We start with a nanobody that sits against the protein component of ribonuclease P from Chloroflexota, holding it with CDR2 and CDR3.

The target's sequence: MIVMRRQNDFRRVRHSGRSWVHPLAVLQIIKNSRSYSRIGFVASRHVGNAVKRNRVKRLMREAFHHHESNILDGWDLLLIARPTLGNCNVDDVISAVYYLLSQSALLINSGTENSR

The starting nanobody: QVQLQESGGGLVQAGGSLRLSCTTSGRTDSIKAMSWFRQAPGEEREFVGAIYLDGDITYYADSVKGRFTISRDNAKNTFYLQMNSLKTEDTAVYYCAATKGYTPFRVRKMDYWGQGTQVTVSS

In silico complex, binder last:
Amino acid sequence: MIVMRRQNDFRRVRHSGRSWVHPLAVLQIIKNSRSYSRIGFVASRHVGNAVKRNRVKRLMREAFHHHESNILDGWDLLLIARPTLGNCNVDDVISAVYYLLSQSALLINSGTENSR
Amino acid sequence: QVQLQESGGGLVQAGGSLRLSCTTSGRTDSIKAMSWFRQAPGEEREFVGAIYLDGDITYYADSVKGRFTISRDNAKNTFYLQMNSLKTEDTAVYYCAATKGYTPFRVRKMDYWGQGTQVTVSS
């Protein structure tokens, strides 16, 4: 999976994509024309200063990596932190990402993790 | 300390409907989500659905999606499970649970539990 870095890609997903909301984050997605998926991480000024924003992005990347192999190909994803995320442990962020991927129907295998 | 009390369980025919209630009391300001779990005889507790209190965002197990609806009445400190199109497989003890975290679908992440209410679906 490839990390998106271009602002035009972020703006396209935000403008035209579908979104799902969790207390910790928002996921926005749009179908792409590639054989692989791409992910961007967003932490706005509402999250805090530059140090806090970078910490929140690292936390989101760590949590996203947990699910990366279980995500369908061909999608551009944007994971946007809400302010509360920075105060949470990584397990809660991992669960938030799973919820968002499940609701957006992006999981290859949506099975037993939620049953436990 | 938070106390949870379920009510509304009972016997219902397949295809019928039932609404469960969970009343909360005590210090609830730290609760982030409320969940319903169920347990059939000889099985482990299984997640049914949850509501995140920030934004009333609901989440359901695949086995109940489209048939069950979670809602709450904040003024009454009451949390509901509306169960429609009931099947015999839905027969279980239903538990209300609450968590201070953001992982309401895992039994081990629940901080508070009700005592359960029996739901029996007959054919």

Every structure and binding outcome here comes from computation, with nothing measured. Numbering runs sequentially along each chain, without an antibody scheme.

CDR2 lies over the target's Val21, His22 and Pro23 and reaches Tyr99 on a helix. CDR3 meets that helix at Asp91, Asp92 and Ser95, and also catches the target's C-terminal tail. Each candidate is made from, and compared with, the best design so far, which we'll call the template.

The first candidate changes lysine 109 to serine and methionine 110 to leucine, both in CDR3. The lysine forms a salt bridge with the target's Asp91; the methionine has no steady contact. Computed binding goes down. Neither new residue engages the target, and the binder's Val107 loses its backbone bond to the tail. The missing salt bridge is a plausible cause, though we can't separate the two mutations.

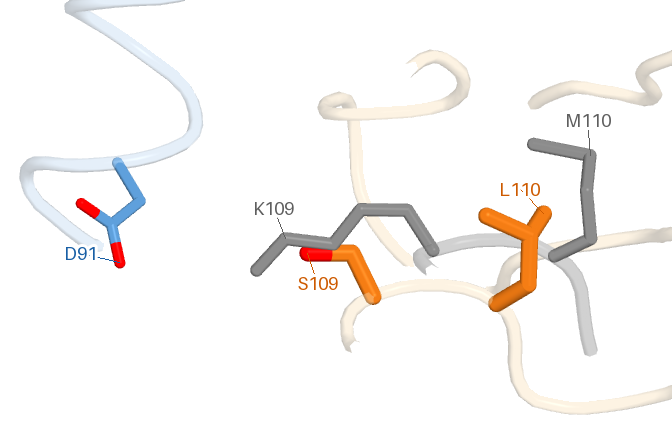
Lysine 109 to serine and methionine 110 to leucine near target Asp91, with old side chains gray, new ones orange and target residues blue. These views use one predicted model apiece and draw its polar contacts as dashes; the text follows the consensus of the predictions, so the two can differ.

Next comes valine 107 to serine, where the binder's backbone hydrogen-bonds to the backbone of the target's Arg116. This is predicted to impair binding. That bond disappears, along with the binder's Lys109 salt bridge and Tyr102 backbone bond. Perhaps the branched valine helps hold CDR3 in shape.

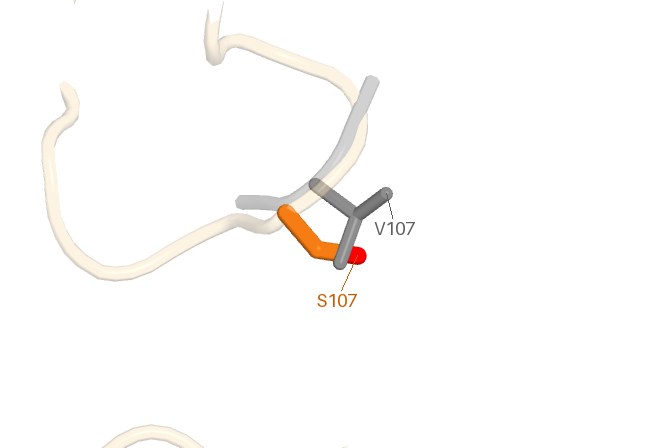
Valine 107 to serine, with no target residue close enough to draw.

Over in CDR2, we take tyrosine 59 to phenylalanine. The tyrosine rests against Tyr99 and Gln103 of the target's helix. This candidate is expected to be a stronger binder, and becomes the template. The ring now meets the target's Tyr98 and Tyr99, and may settle more comfortably there without its hydroxyl. The gain comes even though the binder's Arg106 and Val107 lose bonds to the tail.

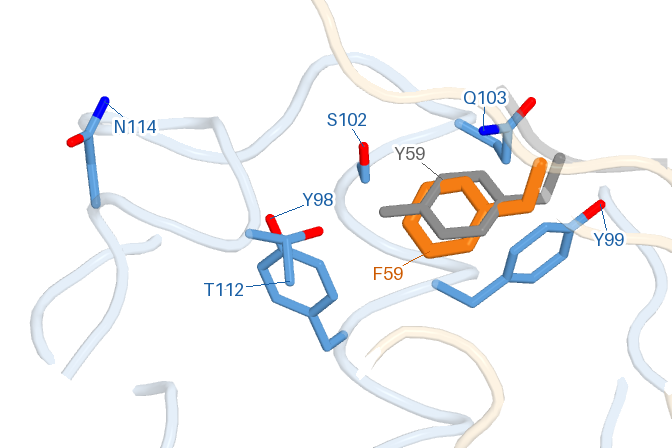
Tyrosine 59 to phenylalanine among target Tyr98, Tyr99, Ser102 and Gln103.

Now consider proline 104 to valine, at a CDR3 position with no steady target contact. Computed binding goes up, so we carry the valine forward. It makes no lasting contact either, but backbone hydrogen bonds appear from the binder's Phe47 to target Ser115 and from its Tyr102 to target Ser95. Releasing proline's constraint may let the loop seat better.

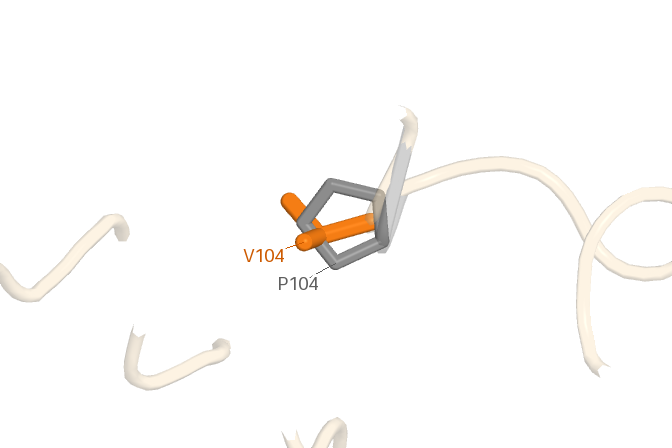
Proline 104 to valine, with no target residue near enough to show.

What about phenylalanine 59 to tyrosine, putting the hydroxyl back on the ring beside the target's Tyr98 and Tyr99? The candidate scores below the template. The ring keeps Tyr99 but loses Tyr98, which suggests that the plain ring fits better in this background.

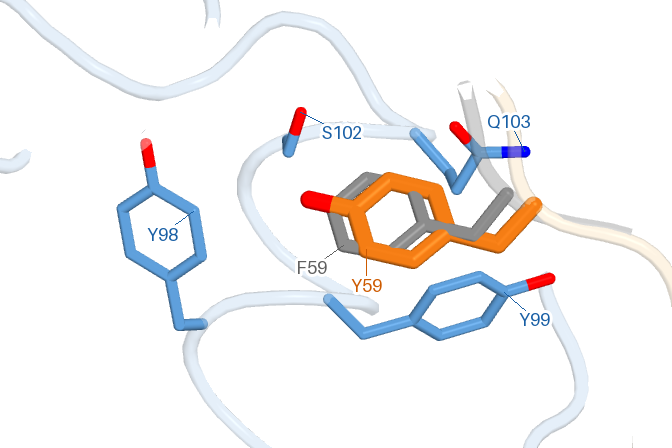
Phenylalanine 59 to tyrosine beside target Tyr98, Tyr99, Ser102 and Gln103.

We then pair arginine 106 to phenylalanine with lysine 109 to serine. The arginine forms a salt bridge with the target's Glu113, bonds to its Asn114 backbone and touches its Arg116; the lysine pairs with its Asp91. Predicted binding falls sharply. The phenylalanine lies against target Asn114 and Ser115, while the serine has no steady partner. Removing positive charges opposite acidic residues probably hurts, though each mutation's share is unclear.

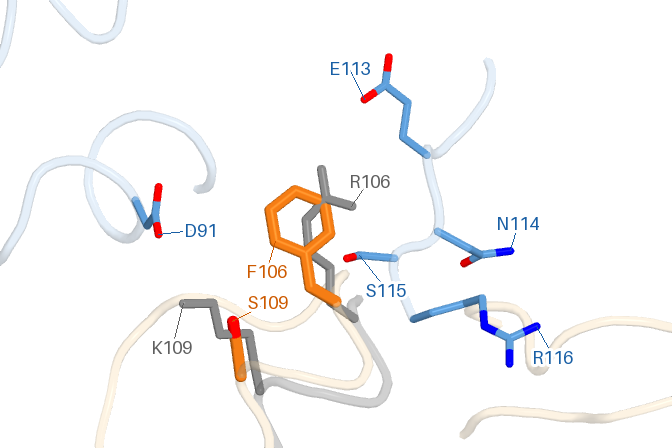
Arginine 106 to phenylalanine and lysine 109 to serine, with target Asp91 and Glu113 through Arg116.

Another CDR3 pair is tyrosine 102 to glutamate and arginine 108 to threonine. The tyrosine nestles among the target's His22, Pro23, Leu24, Thr84, Cys88 and Asp92, and the arginine touches its Arg116. This is expected to be a much weaker binder. No reliable complex emerges, so we have no new contacts to read. A carboxylate would plausibly suit that partly nonpolar site poorly, especially beside an aspartate, but the threonine may contribute.

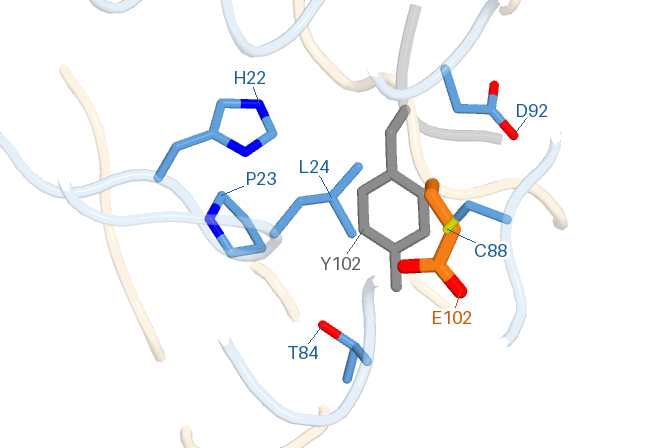
Tyrosine 102 to glutamate, with target His22, Pro23, Leu24, Thr84, Cys88 and Asp92.

Take arginine 106 to lysine, at the residue that holds the target's Glu113, Asn114 and Arg116. Computed binding is essentially unchanged, and the template stays. Lysine keeps both the salt bridge and the bond to the tail's backbone, so either long, positive side chain seems to serve.

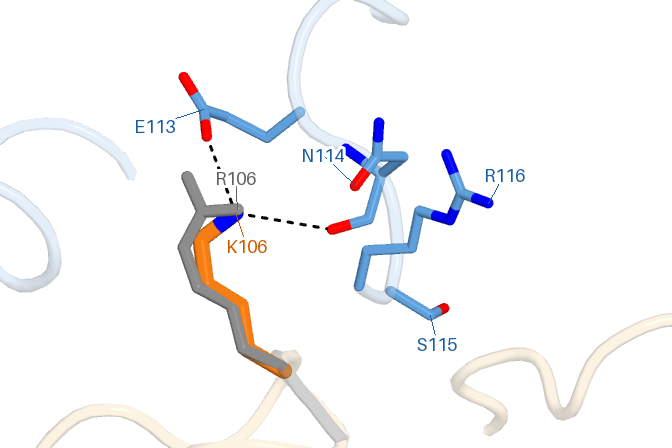
Arginine 106 to lysine alongside target Glu113, Asn114, Ser115 and Arg116.

Back at the ring that touches the target's Tyr98 and Tyr99, we change phenylalanine 59 to isoleucine. The result scores far below the template. Isoleucine reaches only Tyr99; a shorter, branched side chain probably can't cover the surface that a flat ring does.

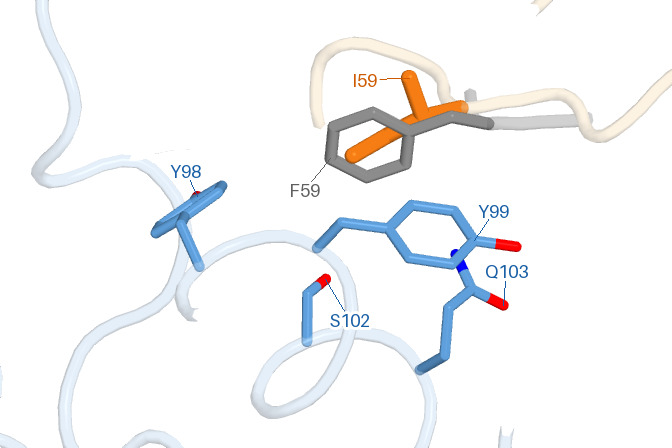
Phenylalanine 59 to isoleucine facing target Tyr98, Tyr99, Ser102 and Gln103.

The next mutation is valine 107 to proline. In this template, the valine's backbone bonds to that of the target's Ser115. The change is predicted to impair binding. That bond goes, and the binder's Phe47, Arg106 and Arg108 also lose tail contacts. Proline lacks an amide hydrogen, but serine has one and also lost the pairing, so valine's backbone shape may be what matters.

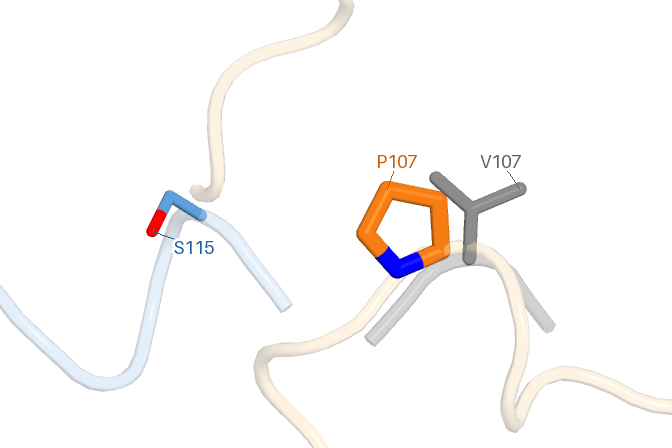
Valine 107 to proline near target Ser115.

Now we combine tyrosine 102 to histidine with arginine 106 to asparagine. The tyrosine spans the target's patch from His22 across to Asp92, and the arginine pairs with its Glu113. Computed binding drops steeply, and the nanobody can't be placed with confidence. A smaller, more polar ring and a lost charge could each contribute.

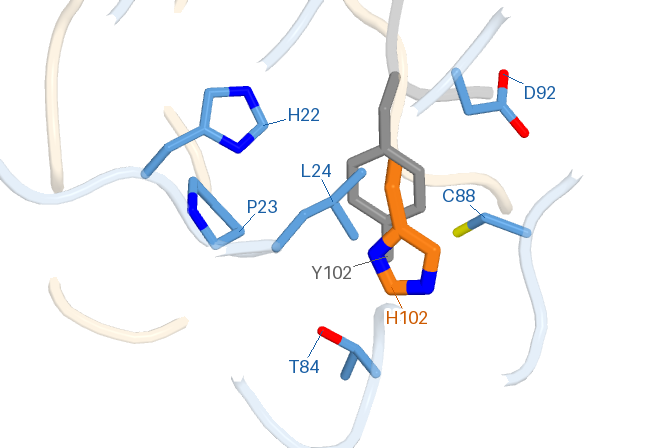
Tyrosine 102 to histidine amid target His22, Pro23, Leu24, Thr84, Cys88 and Asp92.

Suppose we change phenylalanine 59 to methionine, again opposite the target's Tyr98 and Tyr99. We get a far weaker predicted binder. Methionine still touches both tyrosines, so the contacts alone don't explain it. A flexible chain may be a poor substitute for a rigid aromatic face.

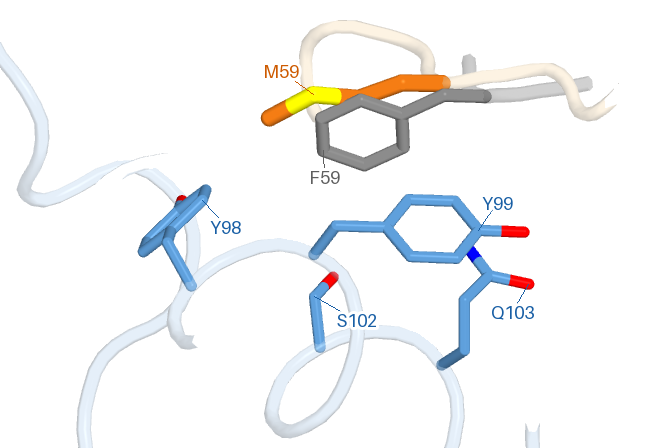
Phenylalanine 59 to methionine beside target Tyr98, Tyr99, Ser102 and Gln103.

We turn to threonine 103 to asparagine in CDR3. The threonine's side chain hydrogen-bonds to the target's Asp92 and Ser95, and its backbone also bonds to Asp92. This candidate scores below the template. Asparagine keeps the backbone bond but turns its side chain to target Asp91, while the binder's Ile57 loses target His22 and Pro23. The longer side chain may nudge the whole nanobody aside.

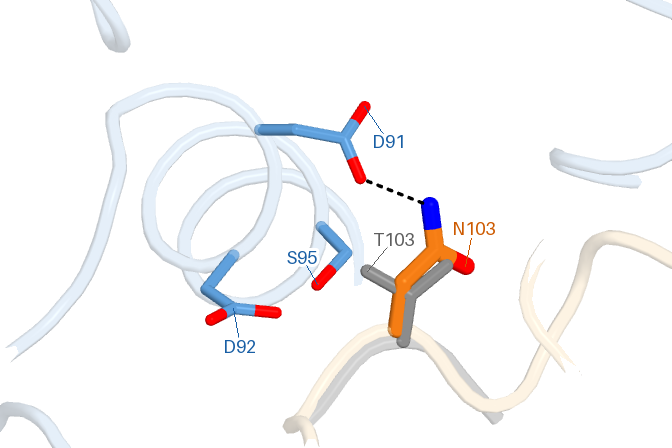
Threonine 103 to asparagine, with target Asp91, Asp92 and Ser95.

In CDR2, isoleucine 57 to methionine alters a residue lying across the target's Val21, His22, Pro23 and Tyr99. Predicted binding holds about level, and we keep isoleucine. Methionine retains all but Tyr99, which the binder's Tyr52 picks up, so this spot appears to tolerate another hydrophobic shape.

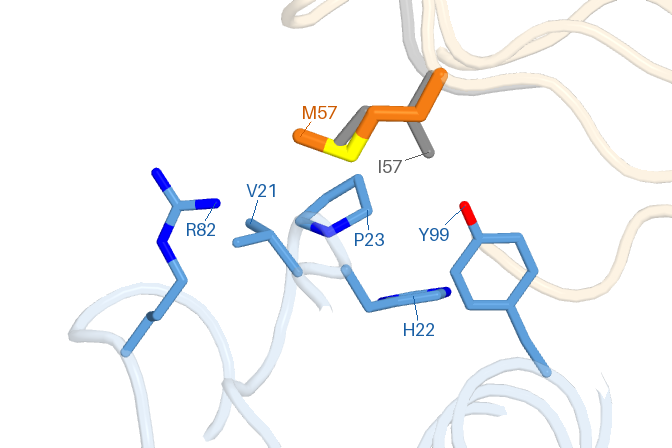
Isoleucine 57 to methionine near target Val21, His22, Pro23, Arg82 and Tyr99.

Here both loops change, with tyrosine 52 to leucine and threonine 103 to tyrosine. Tyr52 hydrogen-bonds to the target's His22 and leans on its Pro23, while Thr103 bonds to its Asp92 and Ser95. Together they are predicted to impair binding severely, leaving no trustworthy pose. A bulky ring might crowd the helix, and leucine might cover too little, but neither idea is tested alone.

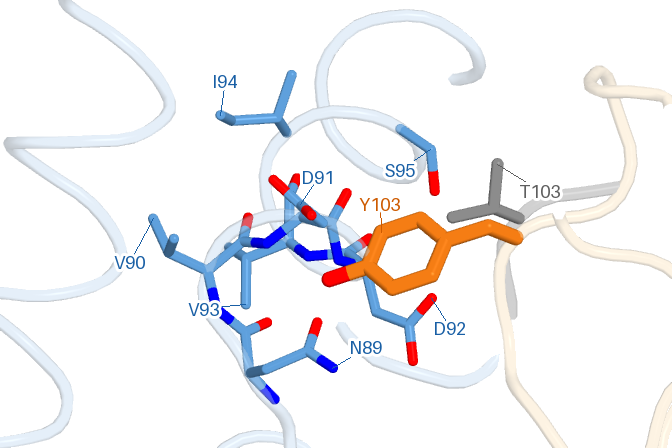
Threonine 103 to tyrosine, laid onto the template's pose beside target Asn89 through Ser95.

Then there is threonine 103 to serine, which keeps the hydroxyl that bonds to the target's Asp92 and Ser95. Computed binding goes down. Only the backbone bond to Asp92 survives at this position. Threonine's methyl group probably helps both to pack and to aim the hydroxyl.

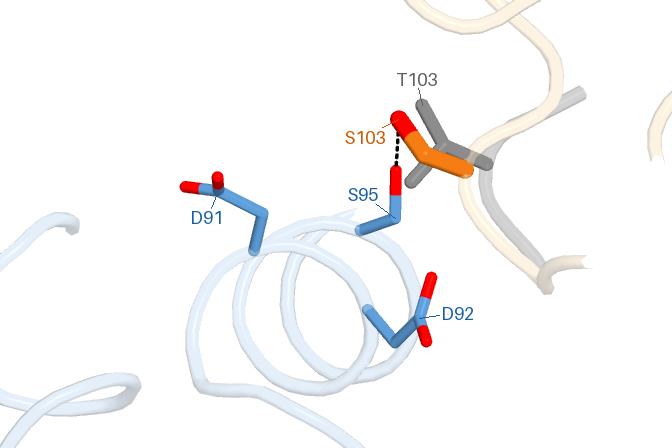
Threonine 103 to serine opposite target Asp91, Asp92 and Ser95.

Our next pair is tyrosine 52 to tryptophan and phenylalanine 105 to threonine. The tyrosine sits on the target's His22 and Pro23; the phenylalanine, in CDR3, touches its Ser95, Tyr98 and Glu113. The pair is predicted to improve binding, and both join the template. Tryptophan gives up the His22 hydrogen bond but spans target His22, Pro23 and Tyr99, and threonine hydrogen-bonds to Glu113. Meanwhile, the binder's Arg106 salt bridge and its hydrogen bonds to target Ser95 disappear. Broader packing, the new polar contact, or both may outweigh those losses.

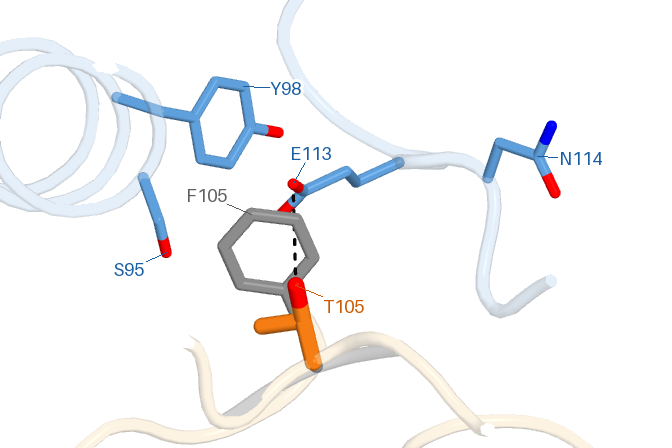
Phenylalanine 105 to threonine among target Ser95, Tyr98, Glu113 and Asn114.

On this template we revisit phenylalanine 59 to tyrosine, with the ring now touching the target's Tyr98, Tyr99 and Ser102. It scores about level, and phenylalanine stays. Tyrosine again touches only Tyr99, so the contacts don't tell us why the penalty has faded. The hydroxyl's cost apparently depends on the surrounding design.

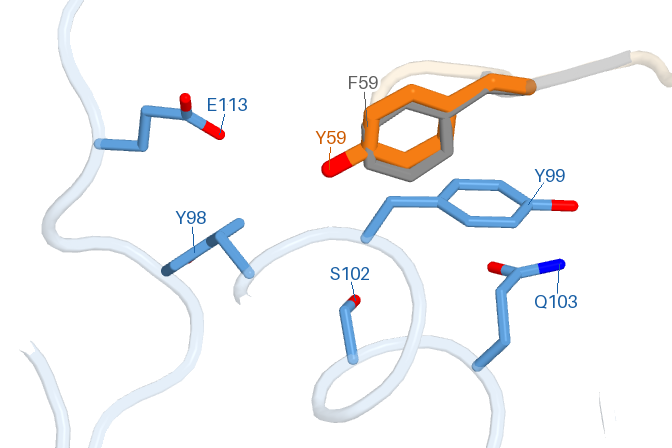
Phenylalanine 59 to tyrosine, with target Tyr98, Tyr99, Ser102, Gln103 and Glu113.

Aspartate 54 to serine changes a CDR2 residue that only grazes the target's Pro23 and Arg82. Computed binding hardly moves, so the template stands. Serine just brushes Pro23, as we might expect of a position at the rim that contributes little.

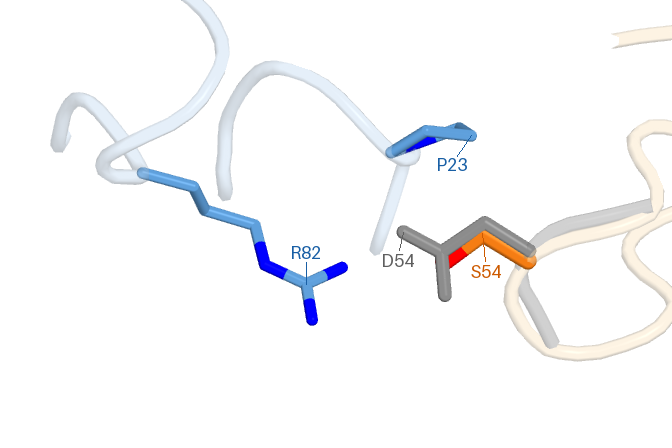
Aspartate 54 to serine near target Pro23 and Arg82.

The best design therefore carries tyrosine 52 to tryptophan, tyrosine 59 to phenylalanine, proline 104 to valine and phenylalanine 105 to threonine. It is expected to be a much stronger binder than the start, and its interface is modelled with confidence. Its framework joins in too: Glu44, Phe47 and Asp62 bond to the target's Arg116, Ser115 and Gly111, respectively.

Its sequence: QVQLQESGGGLVQAGGSLRLSCTTSGRTDSIKAMSWFRQAPGEEREFVGAIWLDGDITFYADSVKGRFTISRDNAKNTFYLQMNSLKTEDTAVYYCAATKGYTVTRVRKMDYWGQGTQVTVSS

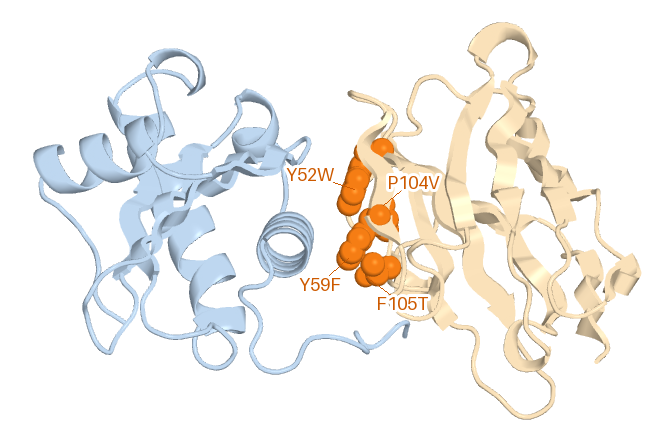
The whole final complex, target pale blue and binder pale orange, with side chains that differ from the start as orange spheres.

So what does this target want from a binder? The predictions favor aromatic side chains over its His22 and Pro23 patch and the neighboring helix. The clearest case is binder position 59, where phenylalanine matches or beats tyrosine, and isoleucine and methionine are best avoided. Position 57 accepts isoleucine or methionine. Tyr102 looks like an anchor, and Trp52 with Thr105 is favored, although the evidence for these comes from paired mutations.

Opposite the target's Asp91 and Asp92, the predictions favor a positive Lys109 and a compact, hydrogen-bonding Thr103, for which neither serine nor asparagine substitutes. Along the tail, they support arginine or lysine at binder position 106, and valine over serine or proline at 107. They also prefer valine to proline at 104, where a residue with no steady contact of its own seems to shape how the rest of CDR3 meets the target.